The target is the LPP20 lipoprotein from Pseudomonas.

Target sequence: MNLRTLNYLLIPLVTLLVGLSGCSSRGLPETPERAKLTDAVVHRLLSDANISESKPKSELETREGIQAAIQERRSDIGVSLPDAYWSQVEELTYRYSRETQSFQQYAISDYKRRVKAKLARASDEQLDVLIHSENMKDTVEFKQLIKNFDRDMFVLNLSMTPHTARSRYAEQMRELDRKYDVCSKVSTCWK

Starting minibinder sequence: MTKEKIKKIRKLVQYGLDELQEGEFDGDEPGELYKRYMIEEIIRLLKQLPSDNFVESIIKKLKAF

This is the structural model for those sequences.
């Protein structure tokens, strides 16, 4: 494989026409019983991917968790750094944590919408198979209903680990540790 | 870089480009942030490939998107 092959494949997709989506894909009405079934399938897909649907931490819970981690690190490093340093560590880490939580919540919600749209035409029997099968991905029902699974999972995983936000946070922490000369005092520093 | 690693990166770039083309993005702030992060990640993946004029033109188009 070479770069010409890559370029050739990428050009058509960047210039693709507005695709036909959802044509004749209207599903069965969402009754409370169907909602329970489609929710169960979605939950299983997320659980199999090791993605937690836990409620995000509140602002207070986030702040307290960071403060506890800071207290543990202050005890572990065995040197004294100024309170101003630790305040900035807390603020940078808080901003990163809140941004990450917001982004992850959006991504999970979006993934649920995509999966539920694919399940809209499924029978209750098909949903039951997806819920209770020993290995969902091996079923005929999975192959019929959960099209583009690898693509949708890639998009979700991109969103669960937002590289740009992590890189920004790392850069900010390195700059902070440089400002306070932390690496000359502590071996476990941001370099 | 191995042919296998290049193929994997190309597939991931393709998934991201397909999502930009076909995805439904909310017009609110969380939706715009999600779209921007996806564009940035696709660019990061493209930059792992051997550079040529075509890869750079796709990056340029994505930055304008």
């Amino acid at each position: 494989m070479n770069l010409r092959t890559l370029n050739y494949l990428l050009i058509p997709l960047v210039t693709l026409l507005v695709g036909l989506s959802g044509c004749s894909s209207r599903g069965l009405p969402e009754t409370p019983e169907r909602a329970k079934l489609t929710d169960a399938v979605v939950h299983r897909l997320l659980s199999d991917a090791n993605i937690s649907e836990s409620k995000p931490k509140s602002e207070l819970e986030t702040r307290e968790g960071i403060q506890a981690a800071i207290q543990e690190r202050r005890s572990d490093i065995g040197v004294s750094l100024p309170d101003a340093y630790w305040s900035q560590v807390e603020e940078l880490t808080y901003r990163y944590s809140r941004e990450t939580q917001s982004f992850q919540q959006y991504a999970i919600s979006d993934y649920k919408r995509r999966v539920k749209a694919k399940l809209a035409r499924a029978s209750d029997e098909q949903l039951d198979v997806l819920i209770h099968s020993e290995n969902m991905k091996d079923t005929v029902e999975f192959k019929q209903l959960i099209k583009n699974f690898d693509r949708d999972m890639f998009v979700l995983n991109l969103s669960m680990t937002p590289h740009t936000a992590r890189s920004r946070y790392a850069e900010q922490m390195r700059e902070l540790d440089r400002k306070y000369d932390v690496c000359s005092k502590v071996s476990t520093c941001w370099k | 870089m191995t042919k296998e690693k290049i193929k994997k990166i190309r597939k991931l770039v393709q998934y991201g480009l397909d999502e930009l083309q076909e995805g439904e993005f909310d017009g609110d702030e969380p939706g715009e942030l999600y779209k921007r992060y996806m564009i940035e990640e696709i660019i990061r993946l493209l930059k792992q490939l051997p550079s040529d004029n075509f890869v750079e033109s796709i990056i340029k188009k994505l930055k304008a998107f």

All structures and binding effects described here are inferred by computation, and none has been observed experimentally.

The replacement F54→Y, in the binder's third helix, is predicted to be neutral. Neither the starting design nor this variant can be placed reliably on the target, so the added hydroxyl has no identifiable partner. The starting design remains the incumbent, the best design so far.

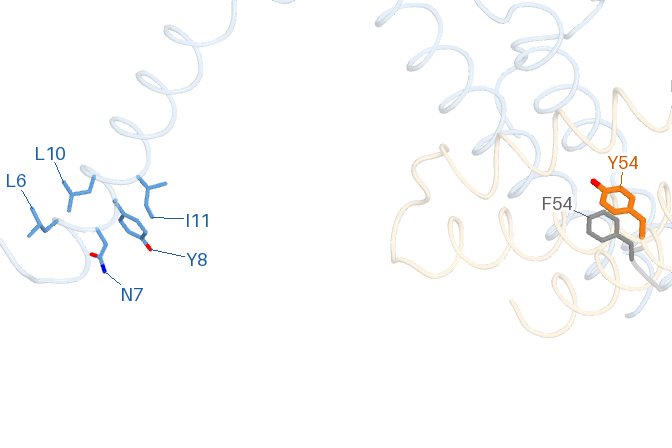
F54→Y near target L6, Y8 and L10, with the old side chain in gray, the new one in orange and target residues in blue. Each close-up shows one of several predicted models, with close polar atoms joined by dashes; only those that persist from model to model count as bonds in the text.

For I6→E, in the first helix, the prediction is likewise neutral. Exchanging a hydrophobic side chain for an acid leaves the binding mode unresolved, and the incumbent stands.

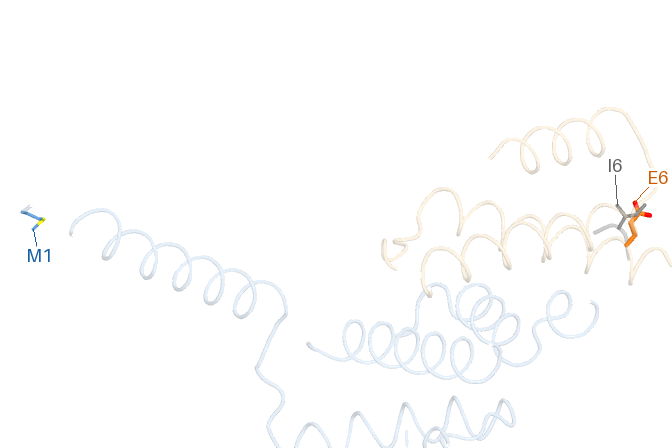
I6→E, shown with target M1.

K61→E reverses a charge in the third helix and is predicted to make no appreciable difference. The binder still has no well-defined position, and the replacement is not kept.

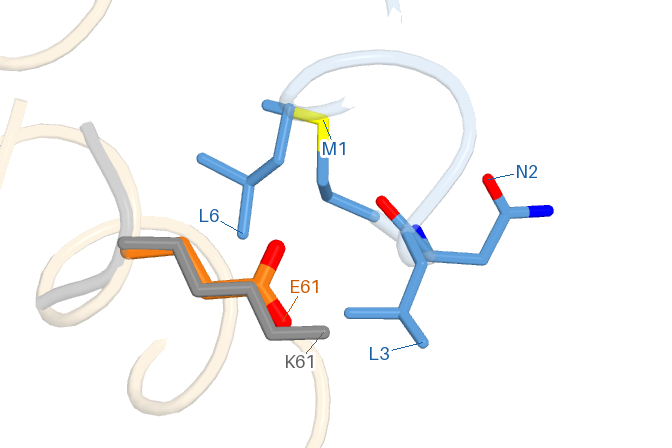
K61→E near target M1, N2, L3 and L6, with the old binder superimposed on the new pose.

The variant K5→E/E19→H, which alters the first helix, is predicted to be strongly beneficial. A credible complex now emerges, in which binder H19 hydrogen-bonds to target R114, including through its own backbone, and rests against R114 and V155. Binder E5 has no persistent contact. A histidine ring plausibly suits this partly polar, partly hydrophobic patch, although the replacements are not tested separately. Both pass into the new incumbent.

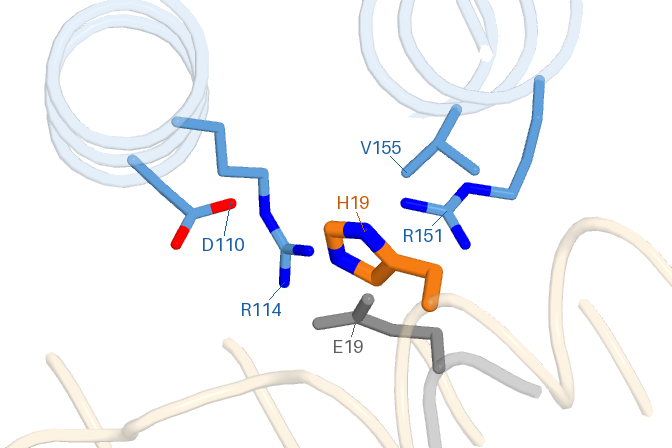
E19→H among target D110, R114, R151 and V155.

K11→W/P30→I/R36→E is predicted to be strongly deleterious, and the complex loses its defined arrangement. In the incumbent, K11 has no lasting contact, while the second helix grazes target S102 and Y106 with P30 and holds R36 near the like-charged target R168. An acid at 36 might relieve that repulsion, but no such benefit is evident in this combination. The old contacts do not reveal the cause, and the variant is discarded.

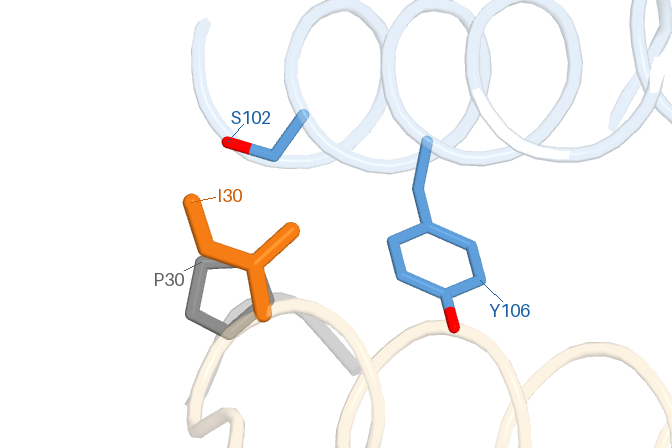
P30→I beside target S102 and Y106.

E41→Q, in the second helix, is predicted to be strongly deleterious on its own. The binder's glutamate lies against target L158, P162, H163 and T164, hydrogen-bonding to the backbone of the latter two and to the T164 side chain. Glutamine keeps only the L158 contact. The binder shifts, and its E40 trades a salt bridge with target R168 for a hydrogen bond to T164. Since H163 and T164 begin a helix, a charged carboxylate probably satisfies their exposed backbone NH groups better than a neutral amide can. E41 is retained.

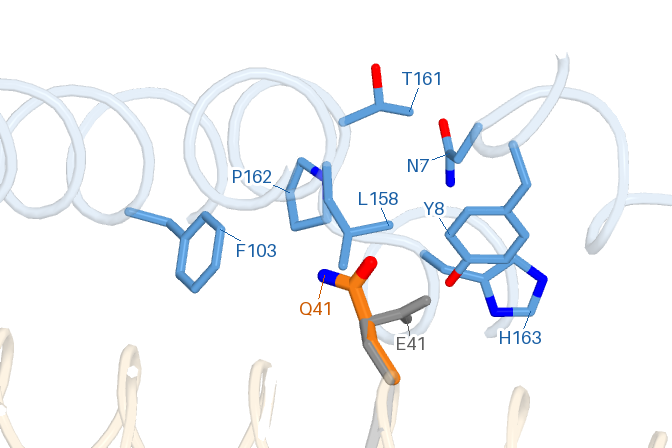
E41→Q near target L158, T161, P162 and H163, with the old binder superimposed on the new pose.

With K8→E, in the first helix, the predicted effect is beneficial. Neither side chain engages the target steadily, but the binder repositions and its P30 settles against target Y106. The gain may be indirect, through altered charge or helix behaviour, and the contacts explain little of it. This variant becomes the incumbent.

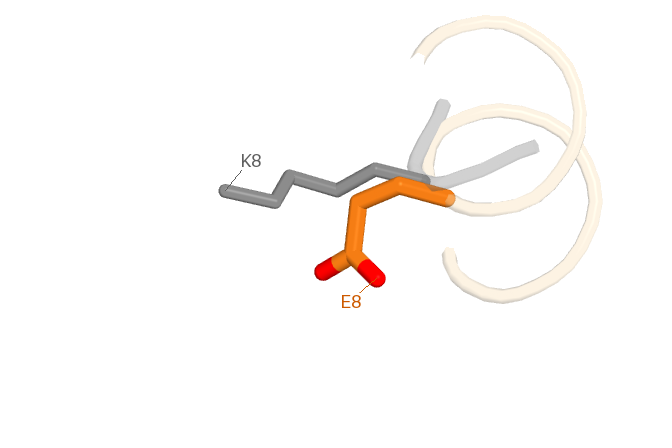
K8→E, with no target residue close enough to be drawn.

The combination E22→D/D26→H/E41→N is predicted to be strongly deleterious. In the first helix, D22 preserves the salt bridge to target R151, and in the following loop H26 keeps the backbone hydrogen bond to target Y106 while adding packing. N41, however, touches only L158, and the bridge from binder E40 to target R168 breaks. The resemblance to E41→Q suggests that losing the carboxylate is the main cost. None of these replacements is adopted.

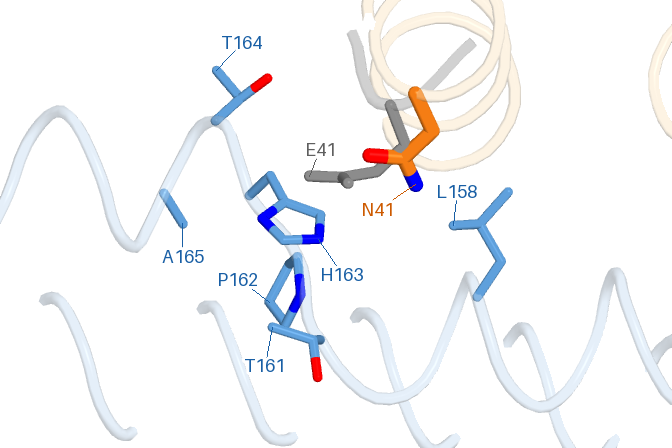
E41→N beside target L158 and T161 through A165.

For D26→W/M38→Y, the computed effect is strongly deleterious. Binder W26 only brushes target Y106, without the aspartate's backbone hydrogen bond. In the second helix, Y38 extends the methionine's contact with target V155 to L158, but the binder moves and H19 loses its backbone bond to target R114. Either bulky ring could be disturbing the fit, and the incumbent is unchanged.

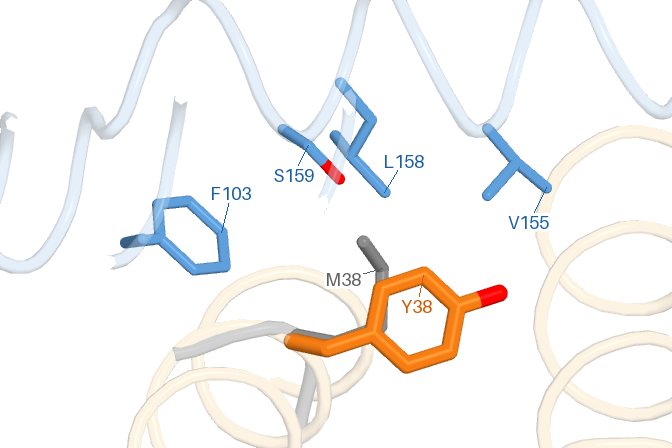
M38→Y among target F103, V155, L158 and S159, with the old binder superimposed on the new pose.

L12→Y/Y37→N/R44→F is predicted to be beneficial. From the first helix, Y12 lies on target F154 as leucine did. In the second, the smaller N37 gives up the tyrosine's contacts with target E99 and A165, stays against F103 and hydrogen-bonds to the L158 backbone. F44 packs against target H163 without the arginine's hydrogen bond.

As the binder resettles, its M38 reaches L158, while the H19 backbone bond, the P30 contact with target Y106 and the Y34 contact with target F103 lapse. A closer fit around L158 may outweigh these losses, though no single replacement can be credited. All three are carried into the new incumbent.

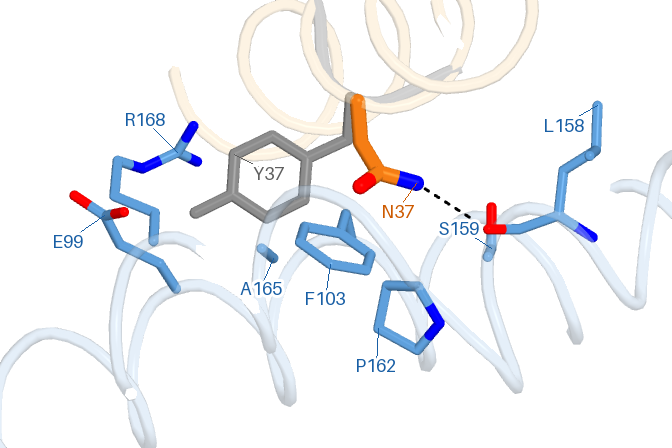
Y37→N among target E99, F103, L158, P162 and A165.

Made alone, D26→L is predicted to be deleterious. The aspartate packs against target Y106 and bonds to it through the binder backbone, whereas leucine only skims Y106 and R113. The displaced binder recovers the H19, P30 and Y34 contacts just lost, but its L33 and R36 disengage from target E99. Aspartate may favor a loop shape that presents the backbone to Y106, and it stays.

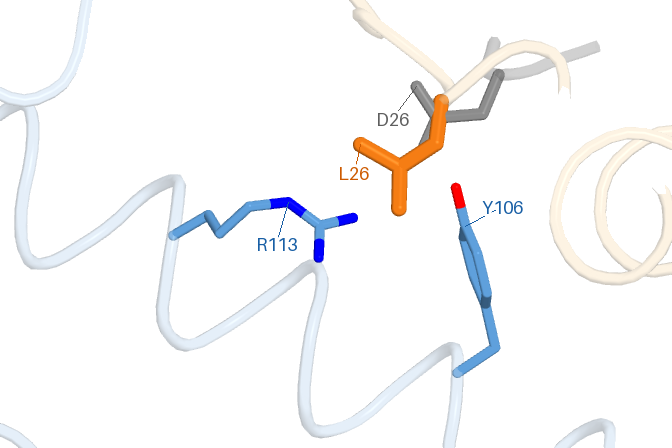
D26→L near target Y106 and R113, with the old binder superimposed on the new pose.

The second-helix variant L33→P/M38→L is also predicted to be deleterious. Binder P33 loses the leucine's contact with target E99, and L38 reaches V155 but no longer L158. The binder shifts, so that its D28 bonds to target Y106 in place of D26 and the salt bridge from R36 to target E99 opens. Proline may distort the helix, or branched leucine may lack methionine's reach. Neither is kept.

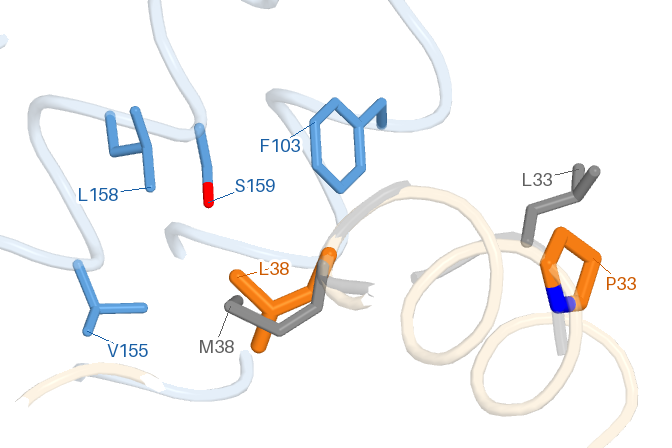
L33→P/M38→L with target F103, V155, L158 and S159, with the old binder superimposed on the new pose.

E22→A/G23→E/R36→A gives a strongly deleterious prediction. The alanines remove the binder's salt bridges to target R151 and E99, and E23 in the loop lacks even the glycine's slight contact with target R114. Binder N37 and M38 also withdraw from target L158. Relief of the repulsion between binder R36 and target R168 apparently does not compensate, although the individual costs cannot be separated. The incumbent is retained.

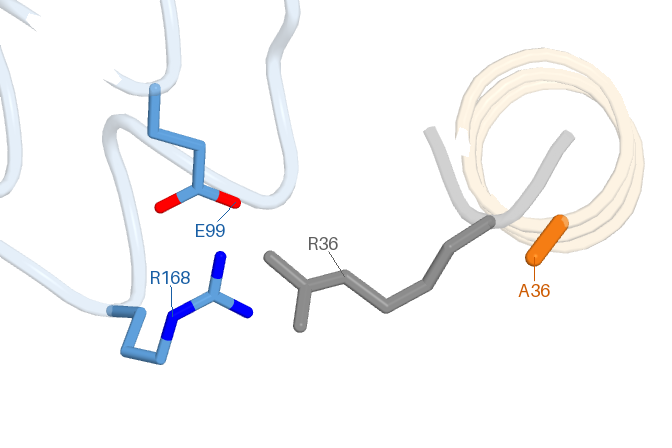
R36→A, shown with target E99 and R168.

Y12→F is predicted to be neutral. Both rings lie against target F154, which suggests that the contact is hydrophobic and the hydroxyl dispensable. The incumbent keeps its tyrosine.

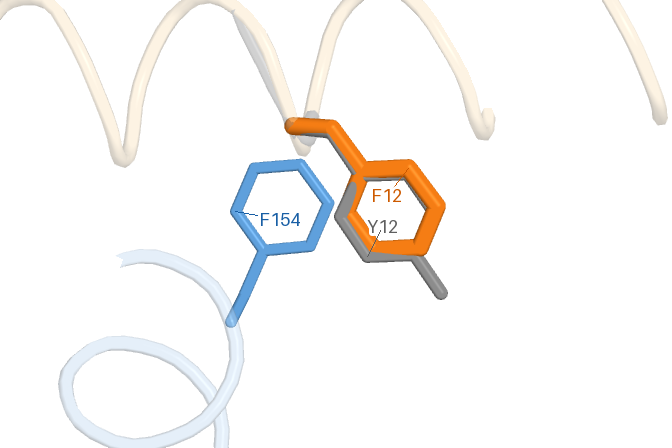
Y12→F beside target F154, with the old binder superimposed on the new pose.

The pair L33→F/E41→Q is predicted to be strongly deleterious. The larger F33 touches target F103 as well as E99, but Q41 loses T164 entirely, despite keeping a bond to the H163 backbone. In the shifted complex, binder R36 leaves target E99 and N37 loses its bond to target L158. The extra packing seems unable to offset the missing carboxylate, and the variant is set aside.

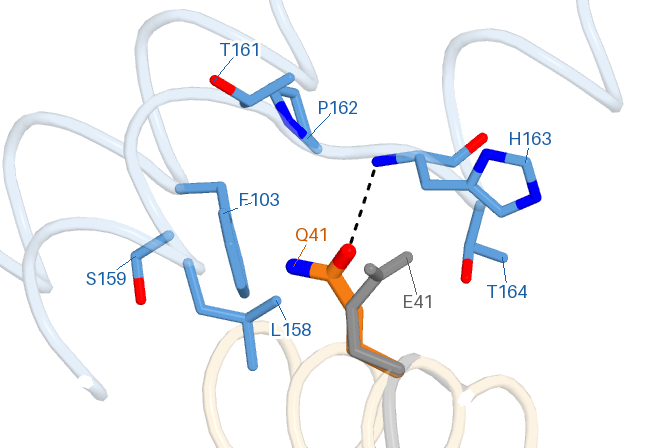
E41→Q among target F103, L158, P162, H163 and T164.

For E24→Y/D26→M/E41→Q, the expected effect is again strongly deleterious. In the binder loop, Y24 adds only glancing contacts with target R113 and R114, and M26 lacks the backbone bond to target Y106. Q41 loses P162 and T164, while binder N37 and M38 leave target L158 and L45 leaves target F154. This agrees with the individual costs of replacing D26 and E41, and the incumbent stands.

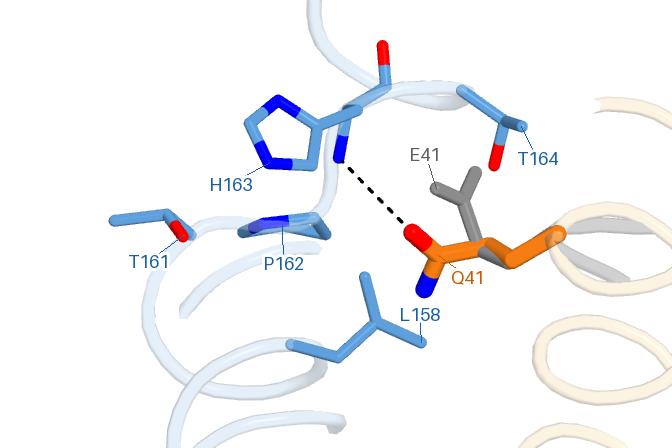
E41→Q near target L158 and T161 through T164, with the old binder superimposed on the new pose.

Shortening an acid in the second helix, E40→D, is predicted to be neutral. Aspartate preserves the packing on target T164 and the salt bridge to R168, and adds a hydrogen bond from its backbone to T164. Binder R36 loses both its bridge to target E99 and its unfavorable proximity to R168. Charge seems to matter more than length at position 40, and E40 remains.

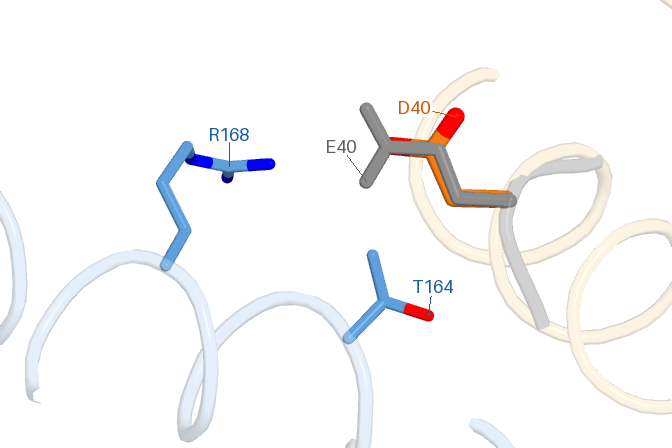
E40→D beside target T164 and R168.

The best design overall carries K5→E/K8→E/L12→Y/E19→H/Y37→N/R44→F. It is predicted to bind far better than the starting design, through a confidently modelled interface.

Final sequence: MTKEEIKEIRKYVQYGLDHLQEGEFDGDEPGELYKRNMIEEIIFLLKQLPSDNFVESIIKKLKAF

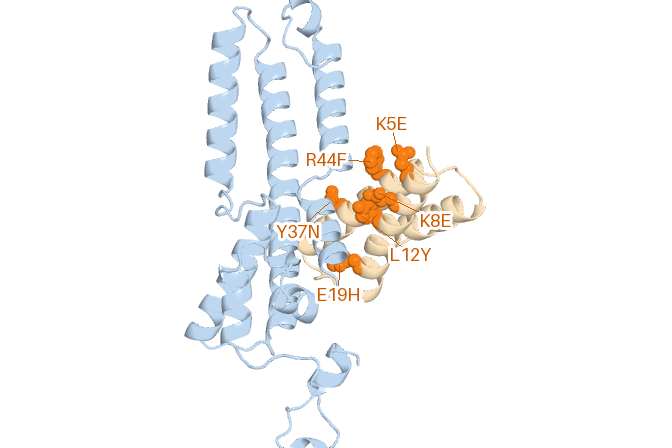
The final complex, with the target in pale blue, the binder in pale orange and side chains that differ from the start as orange spheres.

Against this target, the predictions most clearly favor glutamate at binder position 41, bonded to the helix start at target H163 and T164. They also favor aspartate at loop position 26, beside target Y106. Position 12 accepts either tyrosine or phenylalanine against target F154, and position 40 accepts either acid opposite target R168.

The other preferences rest on combined replacements or on modelled contacts alone. The target's hydrophobic surface at F154, V155 and L158 is covered by binder Y15, M38 and L45, while binder Y34 lies on target Y106 and A107, and binder F44 on target H163. Polar partners complete the fit: binder H19 for target R114, a small amide at 37 for the target L158 backbone, an acid at 22 for target R151, and R36, supported by L33, for target E99. Away from the interface, glutamate is favored over lysine at binder position 8.

Above all, the predictions argue against an amide at binder position 41 and a hydrophobic residue at 26. Less certainly, they disfavor proline at 33, replacing M38, and removing the salt bridges at 22 and 36 together.